Designing a minibinder against the chaperone CsaA

The site on CsaA poses a problem of mixed chemistry. Much of it is made of loops, where hydrophobic side chains lie close to arginines, lysines and exposed backbone. A binder has to cover the greasy parts without stranding polar groups away from water. All structures and binding effects here are model predictions, and experiments might show something different.

The target sequence is MAEFEDFLKLDMRIGTIREAERLEGARVPAFKLKINFGEEIGIKQSSAQITKRYEAKQLIGKQVAAVVNFPPRKIAGFSSEVLVLGGMPGEGDVVLLKTDEPLPNGTKIG

The starting binder, a helical protein of 78 residues, is SRAEREYDELMRLVDENDDEYAEYFANQPNEFAFMMLALEMKELLEKHGGGELPPEDEERFYALLSEIYRMLREAASR

Backbone model:
């Protein structure tokens, strides 16, 4: 069972994808992304396994929800700094979350 | 500290063997579960500046470490 304290540990923010390209060498197909989270947090990079539904060019300019305070991980030598959130309807599909209306980069999700 | 070295070794193990764990962590709930445990371990280390942990925090740290290694064994057996 999750505790409220667990939720408070997460720092979740809205950011805008500025760069996207295939992550070479990844066993599970993925994009490497650069995401703008505003002036306080800055640009962060992420590995996201969202290649089934999306092409790199259509990701540019999309806003995403991400956890920004997990320890970084290396995926195929790439340092992934944030975890992009999405719905997982099955069969490797991932559908990105979006806001009802656009938000400033770095807006906290609660 | 020893806890800090154990944490660093864990993260290196996962990074160096990402091919072996890739399908397990492609399931985002599995990756999220792993990352929540890792976050708590990191916070315990940072609370004490990377130095020695007090007994209660040390106990919690090694419980989290044990849970993560159990998870990795499950991931490798898939």
């Amino acid at each position: 069972m999750a505790e409220f304290e667990d939720f408070l540990k997460l720092d979740m923010r809205i950011g805008t994808i500025r760069e996207a390209e295939r992550l070479e060498g990844a066993r599970v197909p993925a994009f490497k992304l650069k995401i703008n989270f505003g002036e306080e947090i800055g640009i962060k990079q992420s590995s996201a396994q969202i290649t089934k539904r999306y092409e790199a060019k259509q990701l540019i300019g999309k806003q995403v929800a991400a956890v920004v305070n997990f320890p970084p991980r290396k995926i195929a030598g790439f340092s992934s700094e944030v975890l992009v959130l999405g719905g997982m309807p099955g069969e490797g599909d991932v559908v990105l979350l979006k806001t009802d209306e656009p938000l400033p980069n770095g807006t906290k999700i609660g | 500290s020893r806890a800090e070295r154990e944490y660093d070794e864990l993260m290196r193990l996962v990074d160096e063997n990402d091919d072996e764990y890739a399908e397990y962590f492609a399931n985002q709930p599995n990756e999220f579960a792993f990352m929540m445990l890792a976050l708590e371990m990191k916070e315990l280390l940072e609370k004490h500046g990377g130095g020695e942990l007090p007994p209660e925090d040390e106990e919690r740290f090694y419980a989290l470490l044990s849970e993560i290694y159990r998870m990795l064994r499950e991931a490798a057996s898939r």

In the starting model, the binder's first helix runs past the target's Arg27 and Val28 and hydrogen bonds to the backbone of Lys74 and Ala76. Its second helix lies across the target's Leu10, Phe70, Leu83 and Met88, with salt bridges to Lys9 and Arg73. Each trial edits the current lead, which at first is this starting design.

Trial 1 changes alanine 38 to lysine in the second helix, where the alanine only grazes the target's Pro71. Against the current lead, the variant is predicted to bind more weakly. It has no reliable modelled placement, but a long cation may be unwelcome so near the target's Arg73.

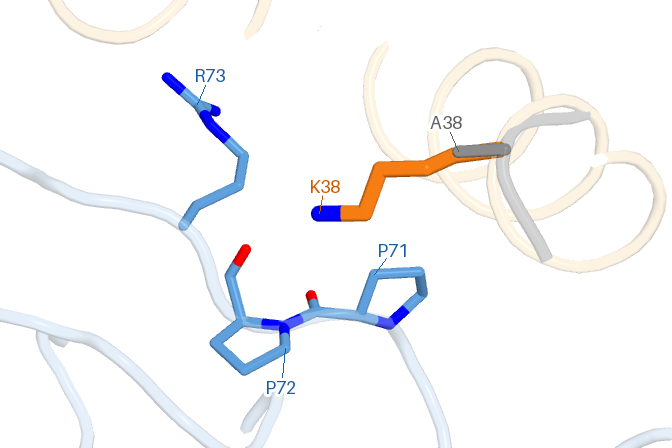
Alanine 38 to lysine, overlaid on the earlier pose near the target's Pro71 and Arg73, with the old side chain gray, the new one orange and target residues blue. Here and below, any dashes link polar atoms that lie close in one sampled model; a bond that most other predictions lack is treated as absent in the text.

Trial 2 changes leucine 39 to valine. This second-helix leucine rests against the target's Lys9 and Phe70. The variant is predicted to bind the target worse. Its position on the target is uncertain; valine is shorter and less suited to a helix, and may not reach the same surface.

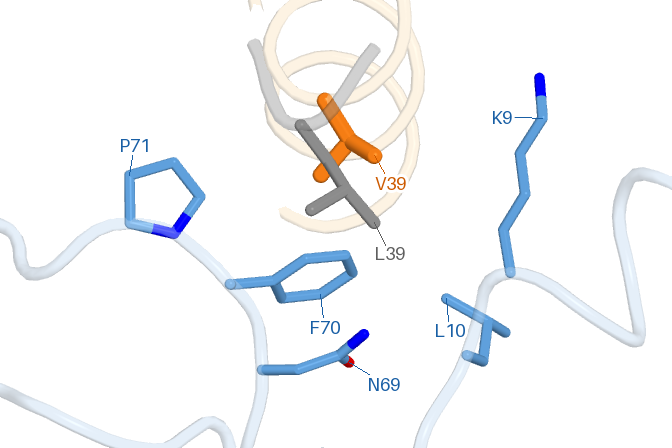
Leucine 39 to valine, with the target's Lys9, Leu10 and Phe70.

Trial 3 changes glutamate 23 to tryptophan and phenylalanine 25 to glutamate, both in the first helix. Glu23 brushes the target's Val28, and Phe25 lightly touches Gln49 and Arg73. The pair is expected to leave the binder less able to bind. No dependable complex emerges, so the added bulk and the lost ring cannot be judged separately.

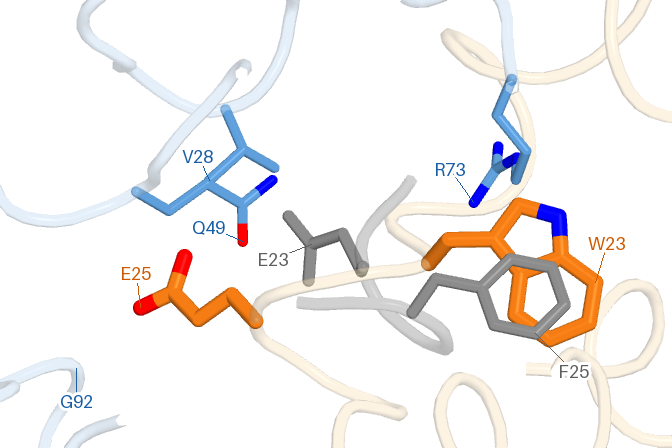
Glutamate 23 to tryptophan and phenylalanine 25 to glutamate, overlaid on the earlier pose near the target's Val28, Gln49 and Arg73.

Trial 4 changes tyrosine 7 to leucine in the first helix, where the ring just reaches the target's Pro71. The variant and the current lead are predicted to bind about the same. Leu7 makes no lasting contact, while the binder's Leu39 picks up the target's Asn69. The ring seems to contribute little, and the edit is not kept.

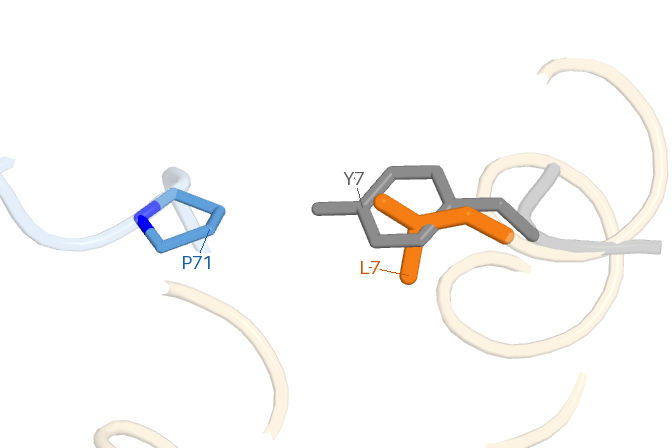
Tyrosine 7 to leucine, with the target's Pro71.

Trial 5 changes glutamine 28 to leucine, early in the second helix, where the glutamine lies against the target's Met88. This variant is predicted to bind better. Leu28 keeps that contact, and a hydrocarbon side chain plausibly suits the methionine and nearby leucines better than an amide that prefers water. The variant becomes the current lead.

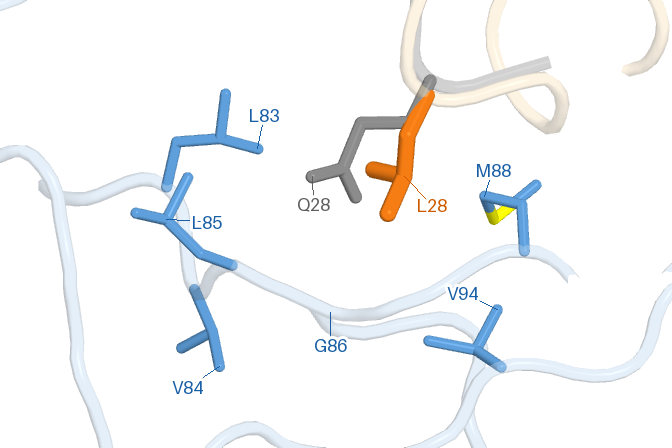
Glutamine 28 to leucine, with the target's Leu83, Leu85 and Met88.

Trial 6 changes phenylalanine 32 to isoleucine and methionine 35 to isoleucine in the second helix. Phe32 sits against the target's Leu10 and Phe70, and Met35 against Phe70, Pro71 and Arg73. The edits are predicted to leave the binder far less able to bind. The model cannot place it with confidence. Both replacements are hydrophobic, which suggests that shape and reach matter at one or both positions.

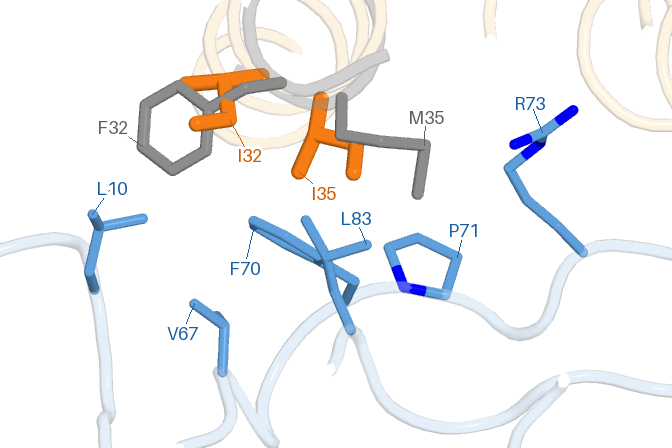
Phenylalanine 32 and methionine 35 each to isoleucine, with the target's Leu10, Phe70, Pro71 and Arg73.

Trial 7 changes aspartate 15 to tyrosine. This first-helix aspartate lies against the target's Lys74 and hydrogen bonds to its backbone. Compared with the current lead, predicted binding is much weaker. No clear pose results, but a large ring is unlikely to reproduce the close approach of a short carboxylate to the strand.

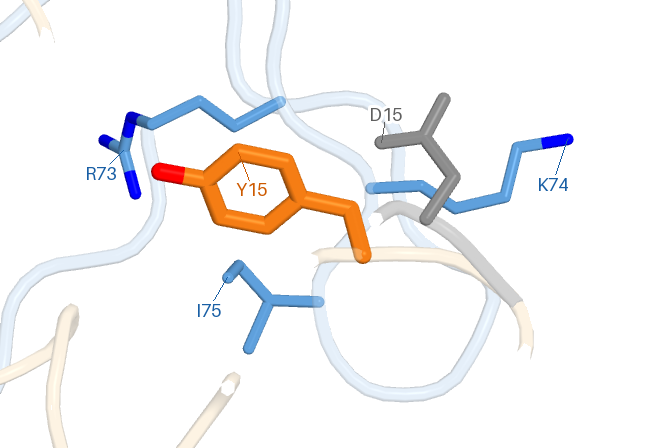
Aspartate 15 to tyrosine, with the target's Arg73, Lys74 and Ile75.

Trial 8 changes arginine 12 to alanine and leucine 28 to asparagine. Arg12, in the first helix, has no regular target contact, while Leu28 meets the target's Met88. The variant is expected to bind worse. Ala12 stays clear of the target and Asn28 still touches Met88. The return of an amide to a greasy patch is the likelier cause, although the edits are not tested apart.

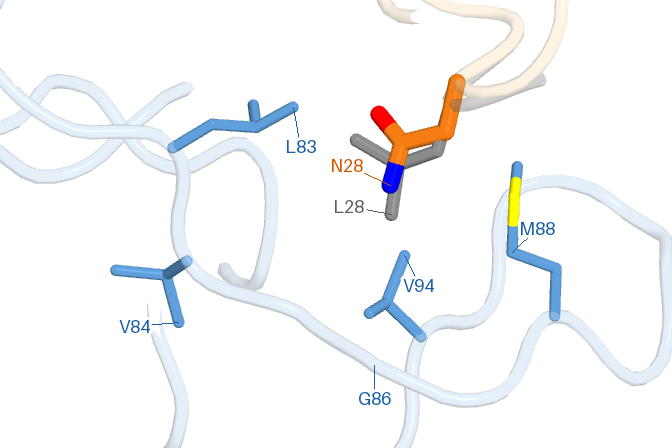
Leucine 28 to asparagine, with the target's Leu83 and Met88.

Trial 9 changes aspartate 18 to proline and leucine 28 to aspartate. Asp18, in the first helix, touches the target's Ile75 and hydrogen bonds to the backbone of Ala76; Leu28 rests on Met88. The binder is expected to be far less able to bind, and its placement becomes unreliable. Either edit could be responsible: proline removes the hydrogen bond and can distort a helix, while aspartate brings charge to a nonpolar surface.

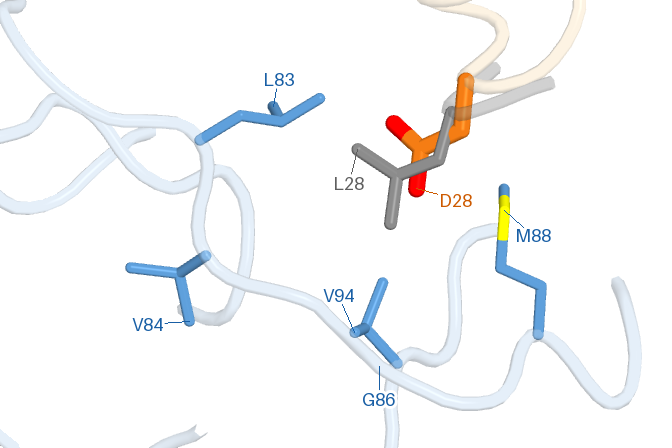
Leucine 28 to aspartate, with the target's Leu83 and Met88.

Trial 10 changes glutamate 31 to phenylalanine and methionine 35 to tryptophan in the second helix. Glu31 forms a salt bridge with the target's Arg73, and Met35 contacts Phe70, Pro71 and Arg73. The variant is predicted to bind much more weakly than the current lead. It finds no convincing pose. Losing the charge pair, crowding the loop with rings, or both could account for this.

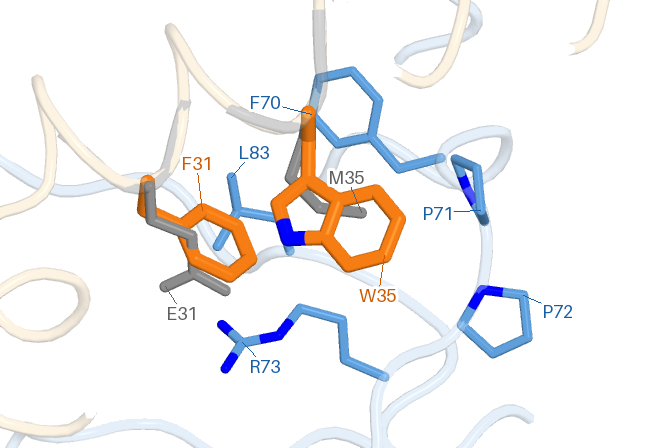
Glutamate 31 to phenylalanine and methionine 35 to tryptophan, overlaid on the earlier pose near the target's Phe70, Pro71 and Arg73.

Trial 11 changes leucine 39 to alanine, at the contact with the target's Lys9 and Phe70. The variant is computed to bind far worse, and the complex is poorly defined. The predicted loss exceeds that with valine, as would be expected if this spot needs enough hydrocarbon to fill it.

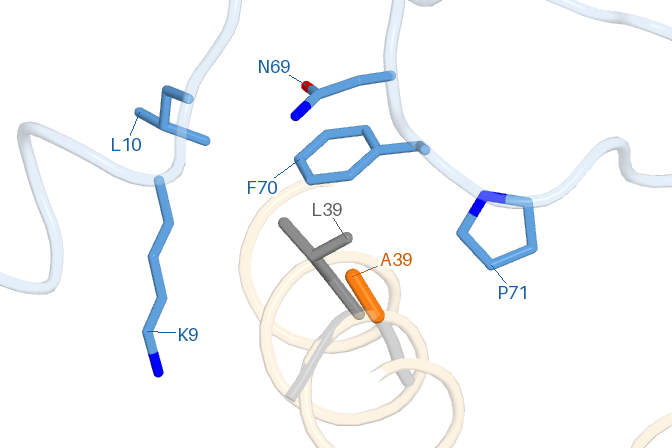
Leucine 39 to alanine, with the target's Lys9, Leu10 and Phe70.

Trial 12 changes leucine 39 to aspartate, again where the leucine meets the target's Lys9 and Phe70. The edit is predicted to leave the binder far less able to bind, with no trustworthy pose. Any attraction to the lysine apparently fails to replace nonpolar contact with its stem and the phenylalanine ring.

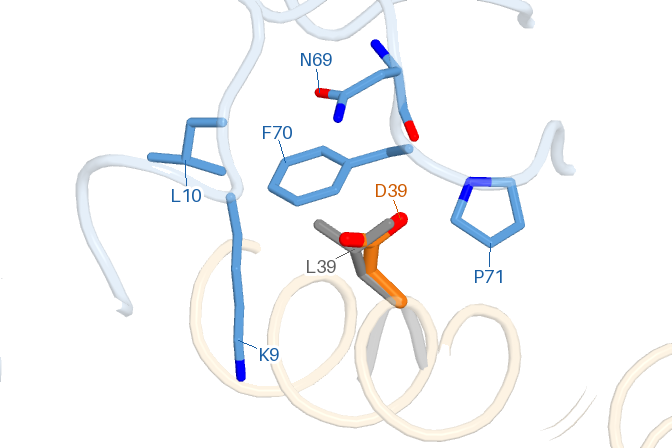
Leucine 39 to aspartate, overlaid on the earlier pose near the target's Lys9 and Phe70.

Trial 13 changes valine 14 to glutamate in the first helix, where the valine skims the target's Arg73. Relative to the current lead, the variant is predicted to bind more weakly. Yet Glu14 forms a salt bridge with Arg73, and the binder's Leu28 gains contact with the target's Leu83. These contacts do not explain the loss. Perhaps a second carboxylate costs more than it returns when the binder's Glu31 already pairs with that arginine.

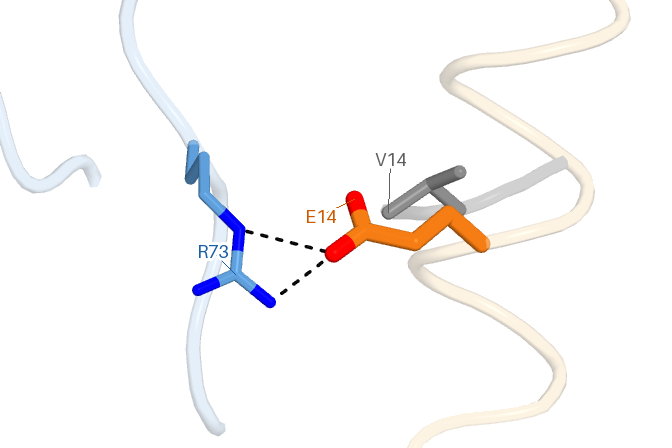
Valine 14 to glutamate, with the target's Arg73.

Trial 14 changes glutamate 23 to aspartate and leucine 45 to valine. Glu23 has only a glancing contact with the target's Val28, and Leu45, in the second helix, has no consistent one. The variant is expected to bind better. Asp23 forms a salt bridge with the target's Arg27, while Val45 stays off the interface. The shorter acid may line up better with the arginine, though an indirect effect of Val45 cannot be excluded. Both edits enter the current lead.

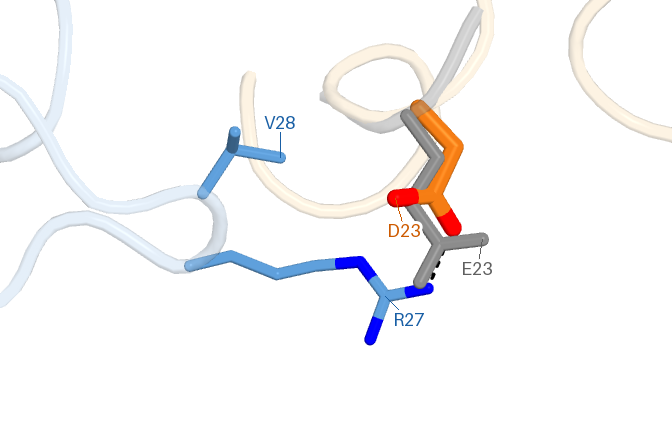
Glutamate 23 to aspartate, with the target's Arg27 and Val28.

Trial 15 changes aspartate 19 to glutamate and methionine 35 to tyrosine. Asp19, in the first helix, lies against the target's Arg27 and makes a backbone hydrogen bond with it; Met35 touches Phe70, Pro71 and Arg73. The pair is expected to leave the binder much less able to bind. Glu19 loses the hydrogen bond and only brushes the target's Gly25 and Arg27, while Tyr35 keeps Phe70 and Arg73 but loses Pro71. New contacts from the binder's Val14 to Arg73 and Leu28 to Leu83 evidently do not compensate for a looser fit at one or both edited sites.

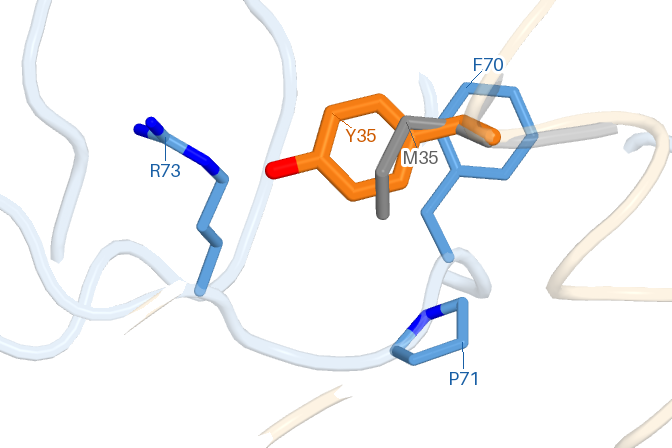
Methionine 35 to tyrosine, with the target's Phe70, Pro71 and Arg73.

Trial 16 changes proline 29 to glutamate and glutamate 40 to leucine, both in the second helix. Pro29 touches the target's Met88, and Glu40 forms a salt bridge with Lys9. The variant is predicted to bind more tightly than the current lead. Glu29 still meets Met88, and Leu40 lies against the target's Asp6 and Lys9. Elsewhere, the binder's Val14 gains Arg73 and Leu28 gains Leu83 and Leu85, while Met35 loses Arg73 and Met36 loses Phe70. The helix may settle a little differently, though neither edit can take sole credit. Both are carried forward.

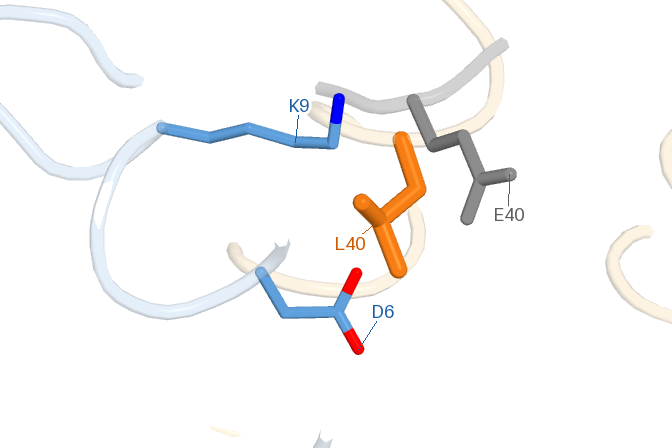
Glutamate 40 to leucine, with the target's Asp6 and Lys9.

Trial 17 changes glutamate 20 to lysine, at a first-helix position with no persistent target contact. The variant is predicted to bind about equally well. Lys20 also stays clear, which may be why the charge reversal is tolerated. The binder's Met35 regains the target's Arg73 and Leu28 loses Leu85. The current lead stands.

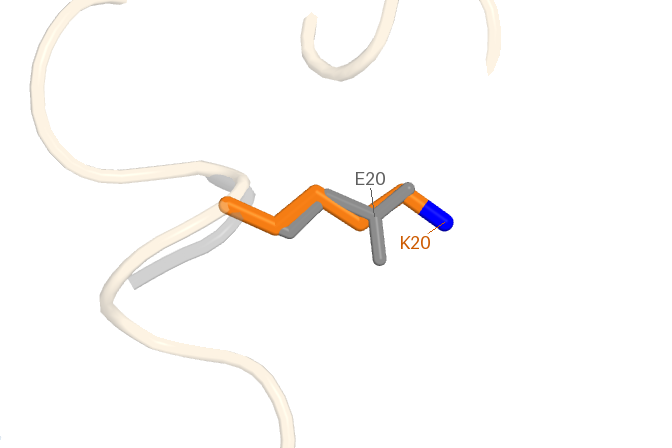
Glutamate 20 to lysine, with no target residue near enough to draw.

Trial 18 changes glutamate 59 to arginine in the third helix, away from the interface. The binder is expected to remain about as able to bind. Arg59 makes no stable contact either, and although the backbone hydrogen bond between the binder's Asp19 and the target's Arg27 drops out, charge here seems to matter little. The edit is not kept.

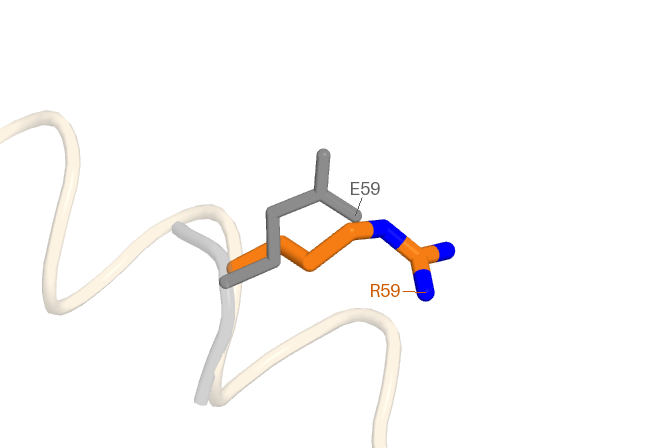
Glutamate 59 to arginine, with no target residue near enough to draw.

Trial 19 changes leucine 28 to glutamate and glutamate 29 to tryptophan. Leu28 now covers the target's Leu83, Leu85, Gly86 and Met88, and Glu29 touches Met88. Against the current lead, predicted binding is far weaker. Both new residues reach only Met88. The binder's Met35 regains the target's Arg73, but Val14 loses Arg73, Asp18 loses Ile75 and Phe32 loses Leu10. Charge on the hydrophobic patch is a likely cause, in keeping with the other polar residues tried at 28, although the bulky tryptophan may contribute.

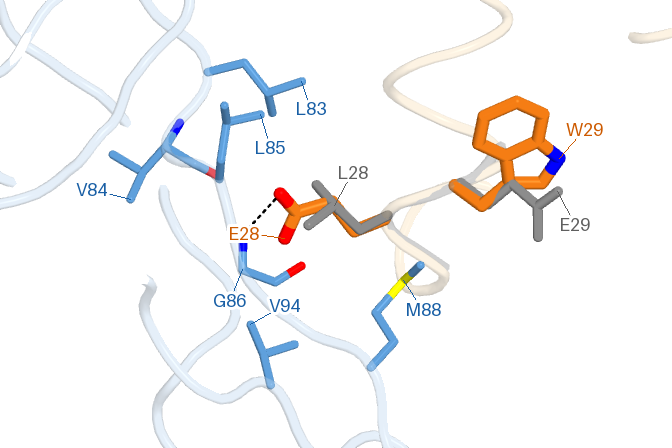
Leucine 28 to glutamate and glutamate 29 to tryptophan, with the target's Leu83, Leu85, Gly86 and Met88.

The best design overall comes from trial 16. It carries glutamate 23 to aspartate, glutamine 28 to leucine, proline 29 to glutamate, glutamate 40 to leucine and leucine 45 to valine. It is predicted to bind far better than the start, with a confidently modelled interface.

Its sequence is SRAEREYDELMRLVDENDDEYADYFANLENEFAFMMLALLMKELVEKHGGGELPPEDEERFYALLSEIYRMLREAASR

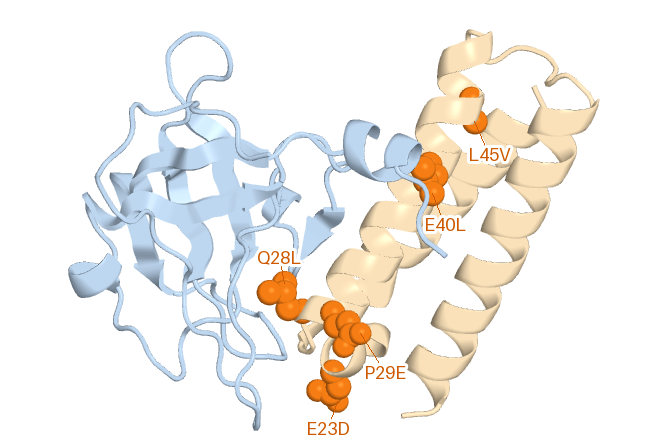
The whole final complex, with the target pale blue, the binder pale orange and side chains that differ from the start as orange spheres.

The predictions favor a well-fitted hydrophobic face on the binder's second helix. Leu28 covers the target's Leu83, Leu85 and Met88, and Leu39 meets Lys9 and Phe70; both have support from single edits. Between them, Phe32 and Met35 flank the target's Phe70. Leu40 extends the face toward the target's Asp6 and Lys9, while the binder's Glu43 supplies a salt bridge to that lysine. The evidence for positions 32, 35 and 40 comes only from paired edits.

Along the polar edge, the predictions favor short acids on the first helix: Asp15 and Asp18 for the backbone of the target's Lys74 and Ala76, and Asp19 and Asp23 for Arg27. The binder's Glu31 pairs with the target's Arg73. Of these, only Asp15 is tested alone.

The predictions argue against a smaller or charged residue at binder position 39, tyrosine at 15, lysine at 38 and glutamate at 14, despite its salt bridge. With less certainty, they disfavor polar residues at 28 and branched or aromatic replacements for Met35. Charge reversals away from the interface, at 20 and 59, make little predicted difference.